Designing an antibody Fv against a HigA family antidote protein

The target was a bacterial addiction module antidote protein of the HigA family: MQMFDPPHPGEILKEMYLKPLNISVTAFAENIGVRRATVSSLINKKSSITPMMAVRLGKALKTTPDLWLGLQMEYDLWQIKQETRNNKAIENINTLIA

The starting Fv, with each chain numbered sequentially: VH: QVQLVQSGAEVKKPGSSVKVSCKASGGSISNSAVSWVRQAPGQGLEWMGWIIPSFDSTNYAQKFQGRVIITADESSNTAYMELNSLKSEDTAVYYCAKGRDVDSGDILALFLQPMAIWGQGTMVTVSS VL: DIVLTQTPLSLPVSLGDQASISCRSSQSLRLFFFGSLLHWYLQKPGQSPKLLIYKASNRASGVPDRFSGSGSGTDFTLKISRVEAEDLGVYFCSQNYYSKGRTFGAGTKLELK

This is the structural model for those sequences.
Amino acid sequence: MQMFDPPHPGEILKEMYLKPLNISVTAFAENIGVRRATVSSLINKKSSITPMMAVRLGKALKTTPDLWLGLQMEYDLWQIKQETRNNKAIENINTLIA
Amino acid sequence: QVQLVQSGAEVKKPGSSVKVSCKASGGSISNSAVSWVRQAPGQGLEWMGWIIPSFDSTNYAQKFQGRVIITADESSNTAYMELNSLKSEDTAVYYCAKGRDVDSGDILALFLQPMAIWGQGTMVTVSS
Amino acid sequence: DIVLTQTPLSLPVSLGDQASISCRSSQSLRLFFFGSLLHWYLQKPGQSPKLLIYKASNRASGVPDRFSGSGSGTDFTLKISRVEAEDLGVYFCSQNYYSKGRTFGAGTKLELK
């Protein structure tokens, strides 16, 4: 089955904002008030968008914070679905609503 | 209302290059992506690449990387596609196509617009 | 690259028939908040392609309501409720999913029986 992978929000930041605008990781980090490593970790898909980061990104890129948190939520739920496919702890949870 | 007018048909020899122009009227090329799409006789559409003139940002399909150069001259409201090292397989109609104009601050809209406006096409024939 | 597979490749019809064309993507074209980045074009004989449907289900300006698009994710359908002579030609699906450029399906020729 060919499956969907929602993009990590860091990939959206890199490919749809930083690269086309020719903005370096260093310059972007400086503008939004975080360390270069924080931005680098995000665009390399090694960290998640926090609510504070969503606010910083929204201000810098003229988006709502909701965009970034929504991308993160969709990515996280997909990742959990893959990780829990055969997880007995999850499979053993009883549905309590009829 | 927005129109794209392309340069005329060309006949080329193998190994040469062709440069096709695409001039916009009734709107600007600056606030949209301008794509080039070709169609070999009798068949389907093949995307070659795009330029976003306001960012001077280009993206080429892997098949054409190294042979195609897409440029724009915002002052003349014209985009160009140059294809080098022509082969008989490059015989096709070449179209330019653009999205509708969007606010330049709406970055995702620039990338995500469909190709709504098409030029009339330019026949390029490559034969010895 | 994202591969779009159209079926059928040829669709013979009588005028007034309903027509249905399928496009299947090798990966999801859904981008959160932006819908499905799949579009439909019609190329009439001797003409440039024209946009019919964008983002799976939105009709472009001036497109009659007998055209409808549906689907999400990987499976998309274009329907024509009553085929008219002006609808004949080749239908292409196309994607512009955010990072990989654009691709087209092979086309479906809608033609008279």

All structures and binding changes here were predicted by computation, and none was measured.

Trial 1. The replacements were F to L at heavy position 55 (CDR-H2) and S to K at light position 99 (CDR-L3), whose original residues rested on target L21 and E15, respectively. The pair likely made binding neither tighter nor looser, so the starting design remained the reference, the best design so far. Heavy L55 only grazed target P20 and L21, light K99 formed a salt bridge with target E11, and light Q27 picked up target F4. These gains may have offset the reduced packing.

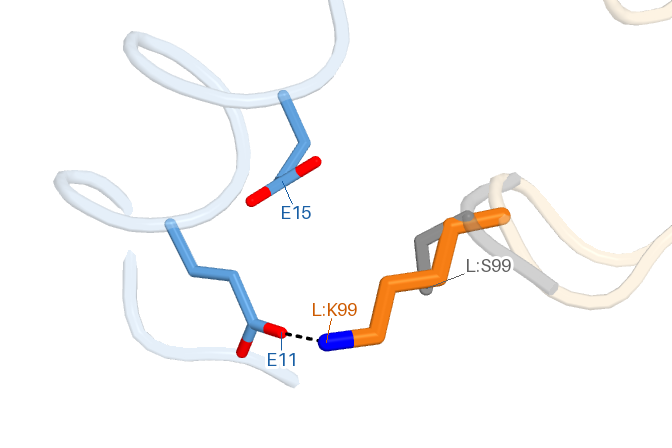
Light S to K at position 99, with the old side chain gray, the new one orange, and target E11 and E15 blue. Only one of the repeated predictions is pictured each time, with dashes for its possible hydrogen bonds; the text follows the consensus of the predictions, so the two can differ.

Trial 2. In light CDR-L1, S to K at position 28 came with F to N at position 32. The serine had touched target F4, and the ring had covered target G70, M73 and E74. Predicted binding weakened, and the reference stayed. The variant could not be placed reliably on the target, leaving no contacts to show which replacement hurt.

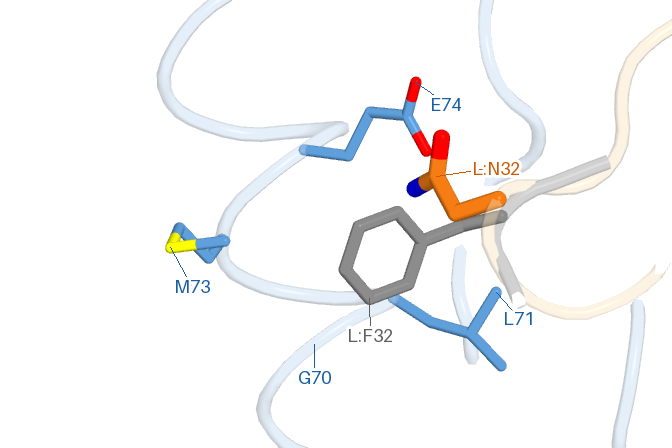
Light F to N at position 32, overlaid on the earlier design's pose, with target G70, L71, M73 and E74.

Trial 3. The heavy chain took S to A at position 57 (CDR-H2) and L to V at position 112 (CDR-H3), which had brushed target P20 and M16, respectively. Set against the reference, modelled binding was inferior, and both were dropped. No dependable pose emerged. Losing a hydroxyl or shortening a hydrophobic side chain may have mattered, though such faint contacts explained little.

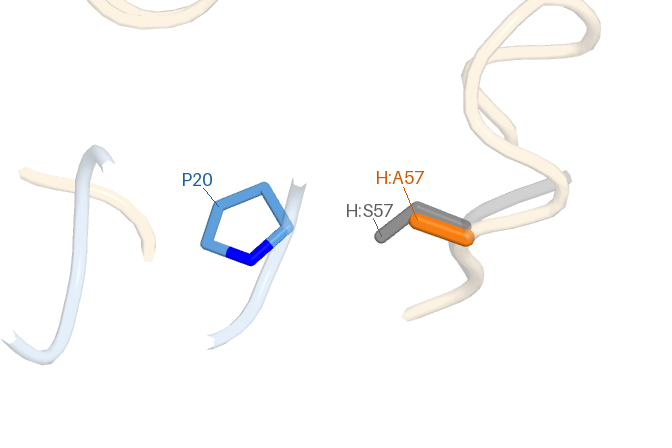
Heavy S to A at position 57, overlaid on the earlier design's pose, with target P20.

Trial 4. The light chain took S to T at position 28, beside target F4, and Y to H at position 98 (CDR-L3). The tyrosine had lain across target P7, E11, I12 and M16, hydrogen bonding to E11. Predicted affinity was lower than that of the reference, which was retained. The binding geometry was uncertain, but the smaller, more polar histidine plausibly suited this largely hydrophobic patch less well.

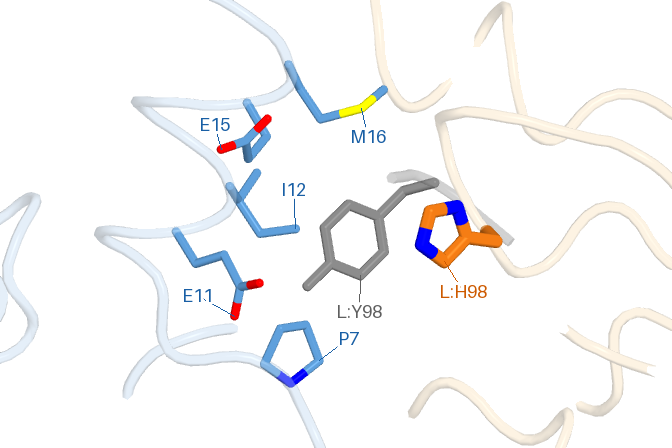
Light Y to H at position 98, with target P7, E11, I12, E15 and M16.

Trial 5. L to M at heavy position 108 (CDR-H3) was paired with R to Y at light position 30 (CDR-L1). The leucine had contacted target M16, Y17 and L67, and the arginine had formed a salt bridge with target E74. The variant gained predicted affinity and became the reference. Heavy M108 kept target M16 and Y17, light Y30 only skimmed target E74, and light F32 lost target M73. These thinner contacts did not explain the gain, although flexible methionine may have fitted the target helix more comfortably.

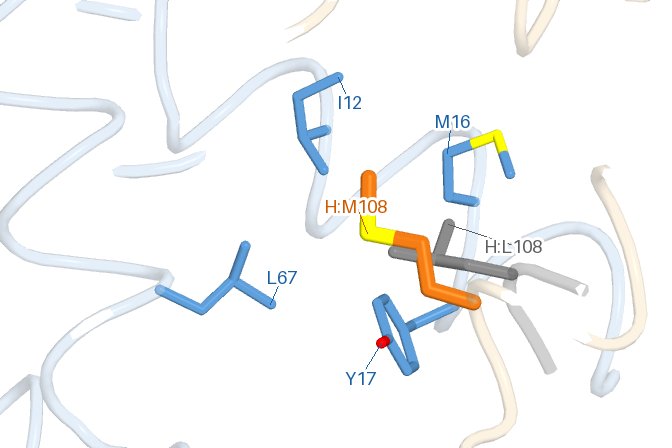
Heavy L to M at position 108, with target I12, M16, Y17 and L67.

Trial 6. Next came S to N at heavy position 57 and Y to N at light position 98. The serine by now hydrogen bonded to the backbone of target P20, while the tyrosine spanned target P7, E11, I12, E15 and M16. Computed binding was far lower, and neither was kept. The complex could not be modelled with confidence. Asparagine was probably too short and polar to replace the tyrosine, and losing the serine may have added to the cost.

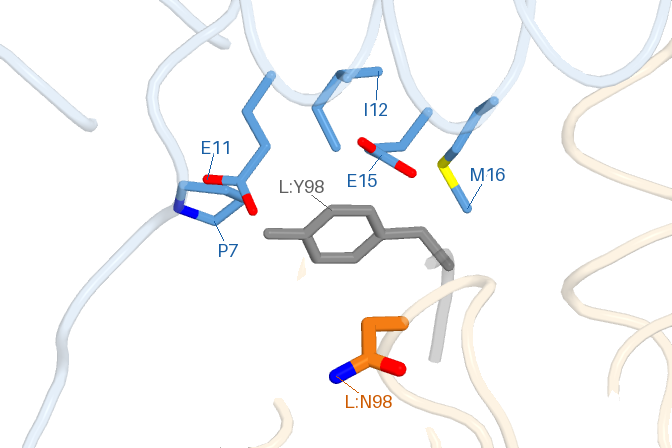
Light Y to N at position 98, with target P7, E11, I12, E15 and M16.

Trial 7. Heavy CDR-H3 received S to D at position 104, which had no stable target contact, and M to L at position 108, which sat against target M16 and Y17. This likely made a looser binder, so the reference stood. Heavy D104 barely reached target K62, and the restored leucine touched the same residues as the methionine. Together with trial 5, this suggested a preference for methionine, though neither trial isolated it.

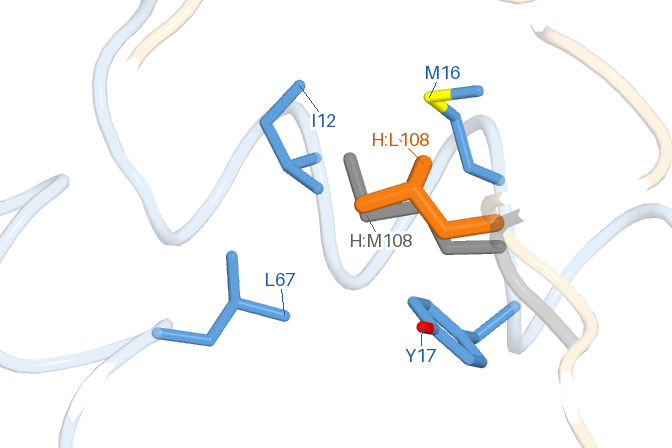
Heavy M to L at position 108, with target I12, M16, Y17 and L67.

Trial 8. The heavy replacements were F to K at position 55, against target L21, and F to W at position 111 (CDR-H3), against target M16 and P20. The prediction was weakened binding, and both were discarded. With no trustworthy pose, the cause was a guess: a charge beside the target's leucine, an oversized ring, or both.

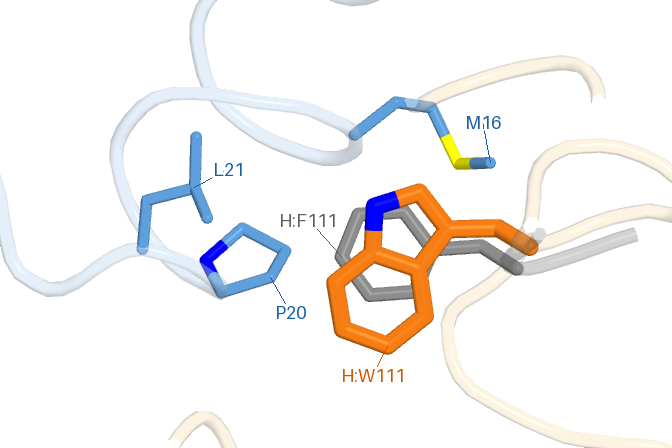
Heavy F to W at position 111, with target M16, P20 and L21.

Trial 9. The light chain took Y to W at position 30, which had grazed target E74, and F to S at position 32, which had covered target G70, L71 and E74. Modelled binding was about indistinguishable from that of the reference, which stayed. Both new residues hydrogen bonded to target E74, and the tryptophan met target M3. Light S28 also bonded to the backbone of target F4, and light F33 reached target G70. Together these may have compensated for the missing phenyl ring.

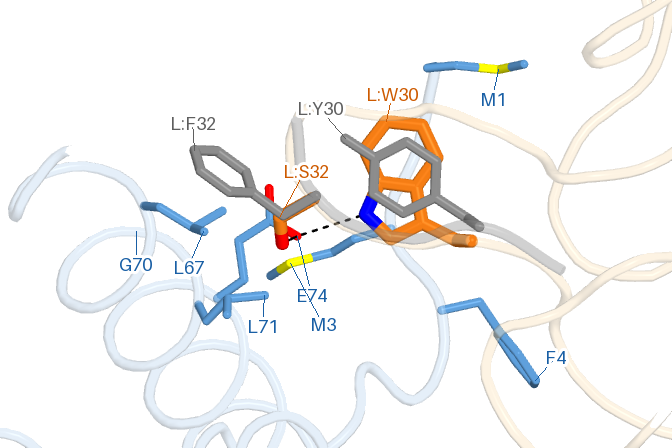
Light F to S at position 32 and Y to W at position 30, with target residues including M3, F4, G70 and E74.

Trial 10. F to L at heavy position 111, on target M16 and P20, accompanied L to I at light position 31 (CDR-L1), on target P7. Predicted affinity seemed about the same, and neither was carried forward. Heavy L111 kept only target M16, light I31 faintly touched target L71, and heavy D106 gained a hydrogen bond to target Y17. That bond may have balanced the lost packing, and the ring appeared dispensable.

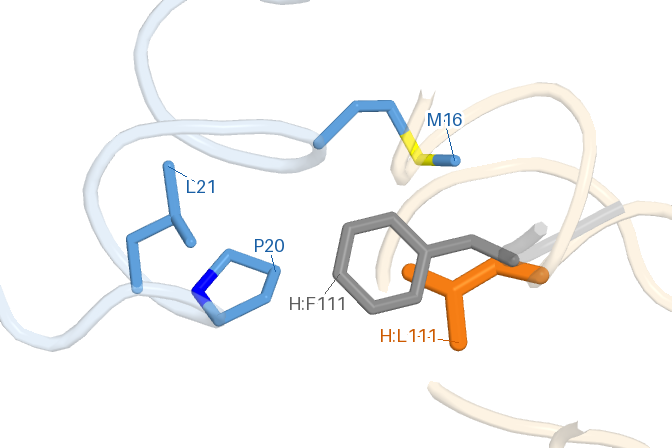
Heavy F to L at position 111, with target M16, P20 and L21.

Trial 11. The light replacements were S to D at position 28, which had brushed target F4, and F to K at position 32, which had lain on target G70, L71 and E74. The variant roughly kept its computed affinity without displacing the reference. Light D28 leaned on target F4, while light K32 contacted target M3 and G70 and formed a salt bridge with E74. Heavy S57, light Y30 and light F33 added packing on target P20, Q2 and G70, respectively. Lysine's long chain and charge may have stood in for the ring.

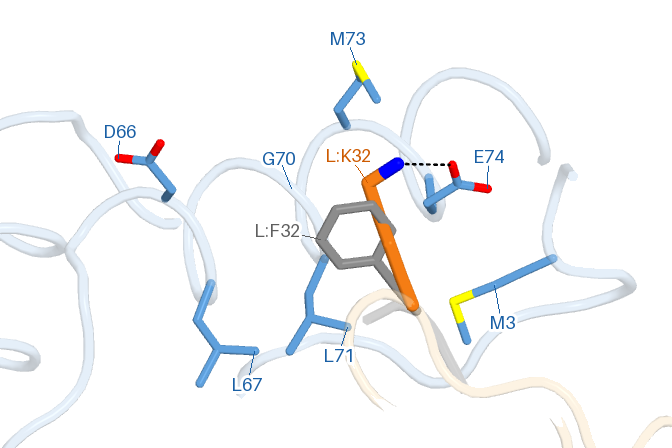
Light F to K at position 32, with target residues including M3, G70, L71 and E74.

Trial 12. Heavy CDR-H3 took D to R at position 106, which had no persistent target contact, and L to E at position 112, which rested on target M16. Predicted binding was much lower, and both were rejected. No reliable pose was found. A carboxylate against methionine was a plausible penalty, and the charge reversal would also have removed an aspartate able to bond to target Y17.

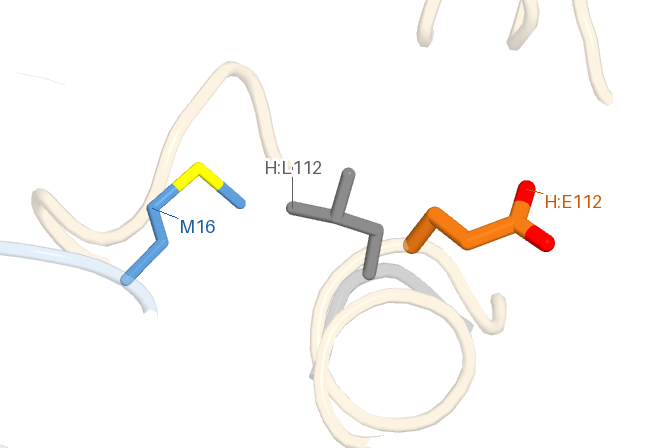
Heavy L to E at position 112, with target M16.

Trial 13. Two heavy serines changed: S to D at position 57, which had bonded to the backbone of target P20, and S to N at position 104, which lacked a steady partner. This likely loosened binding, and the reference held. The variant's placement was uncertain, but aspartate may have been unable to reproduce the small hydroxyl's backbone bond.

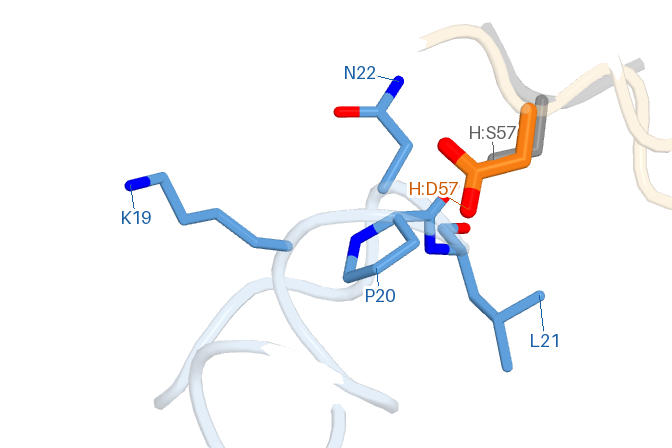
Heavy S to D at position 57, overlaid on the earlier design's pose, with target K19, P20, L21 and N22.

Trial 14. F to Q at heavy position 111 came with F to Y at light position 32. The heavy ring had touched target M16 and P20, and the light ring target G70, L71 and E74. Predicted binding improved greatly, making this the reference. Heavy Q111 kept both contacts and hydrogen bonded to the backbone of target M16, while light Y32 sat on target G70 and E74. Heavy D106 packed against and bonded to target Y17, and heavy I107 reached target P20. Glutamine may have helped by adding a polar anchor without sacrificing packing, but its share could not be separated from the tyrosine's.

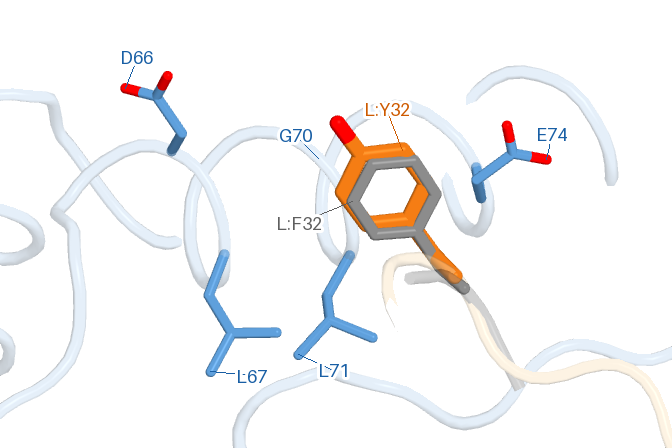
Light F to Y at position 32, with target D66, L67, G70, L71 and E74.

Trial 15. G to T at heavy position 99 (CDR-H3), which had no stable target contact, joined Y to M at light position 98, on target P7, E11, I12 and M16. Modelled binding was superior to the reference's, and both were carried forward. Light M98 retained those neighbors without the hydrogen bond to target E11, suggesting that hydrophobic coverage mattered more than that bond. Heavy T99 still had no steady contact, so any contribution was probably indirect, perhaps through loop shape.

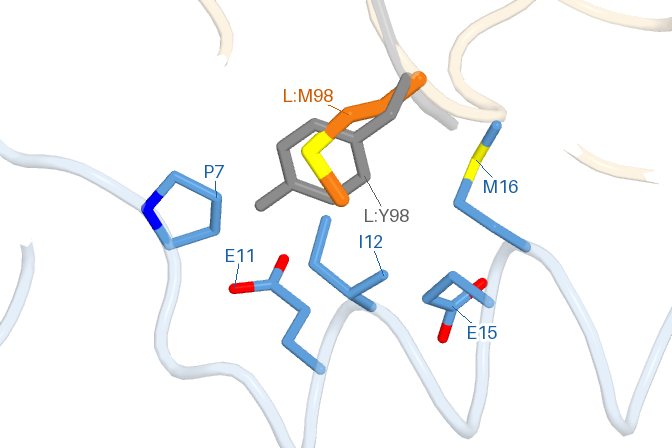
Light Y to M at position 98, with target P7, E11, I12, E15 and M16.

Trial 16. The light chain took Y to F at position 32, which now covered target L67, G70, L71 and E74, and Y to A at position 97 (CDR-L3), which only grazed target P7. Expected affinity was far lower, and the reference remained. Light F32 touched target G70, M73 and E74 but neither leucine, and light A97 made no lasting contact. The altered ring packing may have hurt, or light Y97 may have been supporting the binding loops.

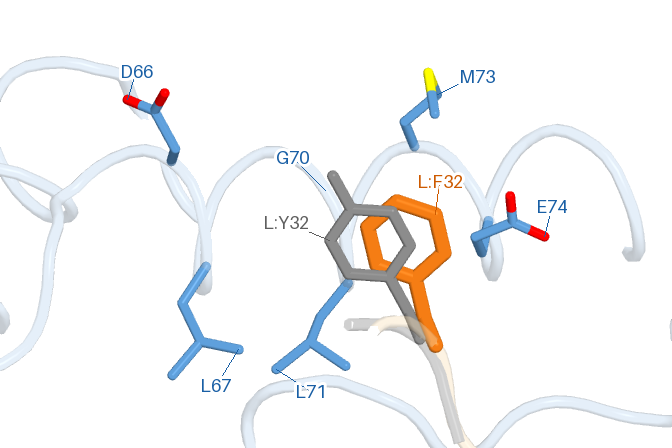
Light Y to F at position 32, with target residues including L67, G70, L71, M73 and E74.

Trial 17. S to P at heavy position 57, bonded to the backbone of target P20, was combined with Y to W at light position 30, which skimmed target Q2. The variant lost predicted affinity and was set aside. Heavy P57 touched target P20 without the hydrogen bond, and light W30 barely met target E74. The proline was the likelier cause, since tryptophan had been tolerated in trial 9, albeit with a different partner.

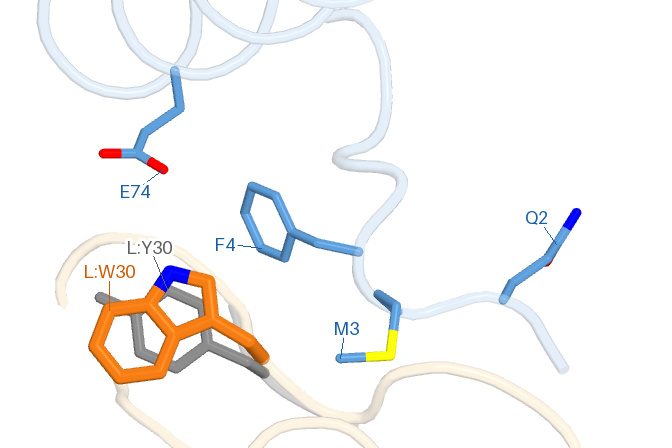
Light Y to W at position 30, with target Q2, M3, F4 and E74.

Trial 18. G to E at heavy position 105 (CDR-H3), which brushed target L61 and K62, accompanied S to M at light position 28, on target F4. Computed binding was about steady, leaving the reference in place. Heavy E105 formed a salt bridge with target K62, and light M28 stayed on target F4. The bridge perhaps only repaid the cost of pulling its charges away from water.

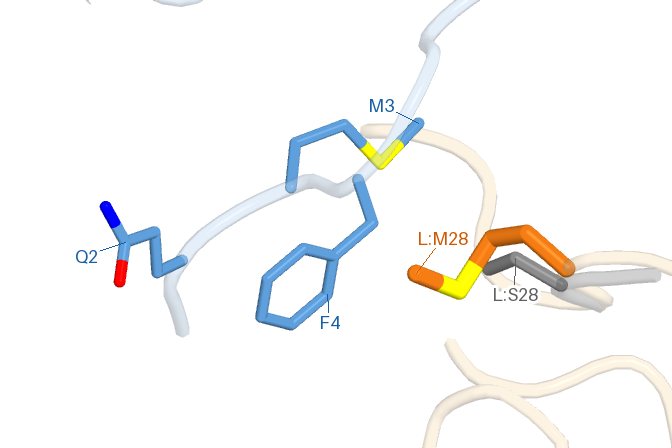
Light S to M at position 28, with target Q2, M3 and F4.

The best design came from trial 15 and was predicted to bind far better than the start, with a confidently modelled interface. Its heavy chain carried G to T at position 99, L to M at 108 and F to Q at 111. Its light chain carried R to Y at position 30, F to Y at 32 and Y to M at 98.

The final sequence: VH: QVQLVQSGAEVKKPGSSVKVSCKASGGSISNSAVSWVRQAPGQGLEWMGWIIPSFDSTNYAQKFQGRVIITADESSNTAYMELNSLKSEDTAVYYCAKTRDVDSGDIMALQLQPMAIWGQGTMVTVSS VL: DIVLTQTPLSLPVSLGDQASISCRSSQSLYLYFFGSLLHWYLQKPGQSPKLLIYKASNRASGVPDRFSGSGSGTDFTLKISRVEAEDLGVYFCSQNYMSKGRTFGAGTKLELK

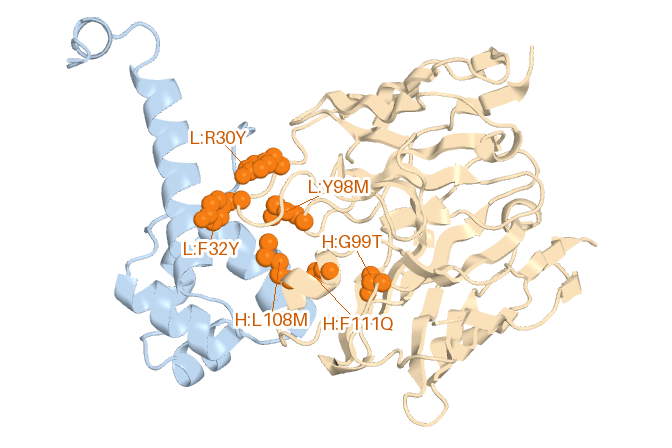
The whole final complex, with the target pale blue, the binder pale orange, and side chains that differ from the start as orange spheres.

Because replacements came in pairs, individual preferences remained inferences. Overall, the predictions favored hydrophobic coverage of the target from P7 to L21: methionine at light 98 and heavy 108 around target I12 and M16, with heavy I107, L112 and F55 covering target M16, Y17, P20 and L21. They favored polar anchors alongside, with heavy S57 and Q111 bonding to the target backbone and heavy D106 to target Y17. On the target helix bearing L67 to E74, they favored tyrosine at light 32 beside light F33, although serine or lysine was tolerated in variants where it bonded to target E74.

The choices to avoid were those seen only in variants with weaker predicted binding: smaller polar residues at light 98, replacements of heavy S57, valine or glutamate at heavy 112, lysine at heavy 55, arginine at heavy 106, tryptophan at heavy 111 and alanine at light 97. Variants with new salt bridges to target E11, K62 or E74 brought no clear predicted gain.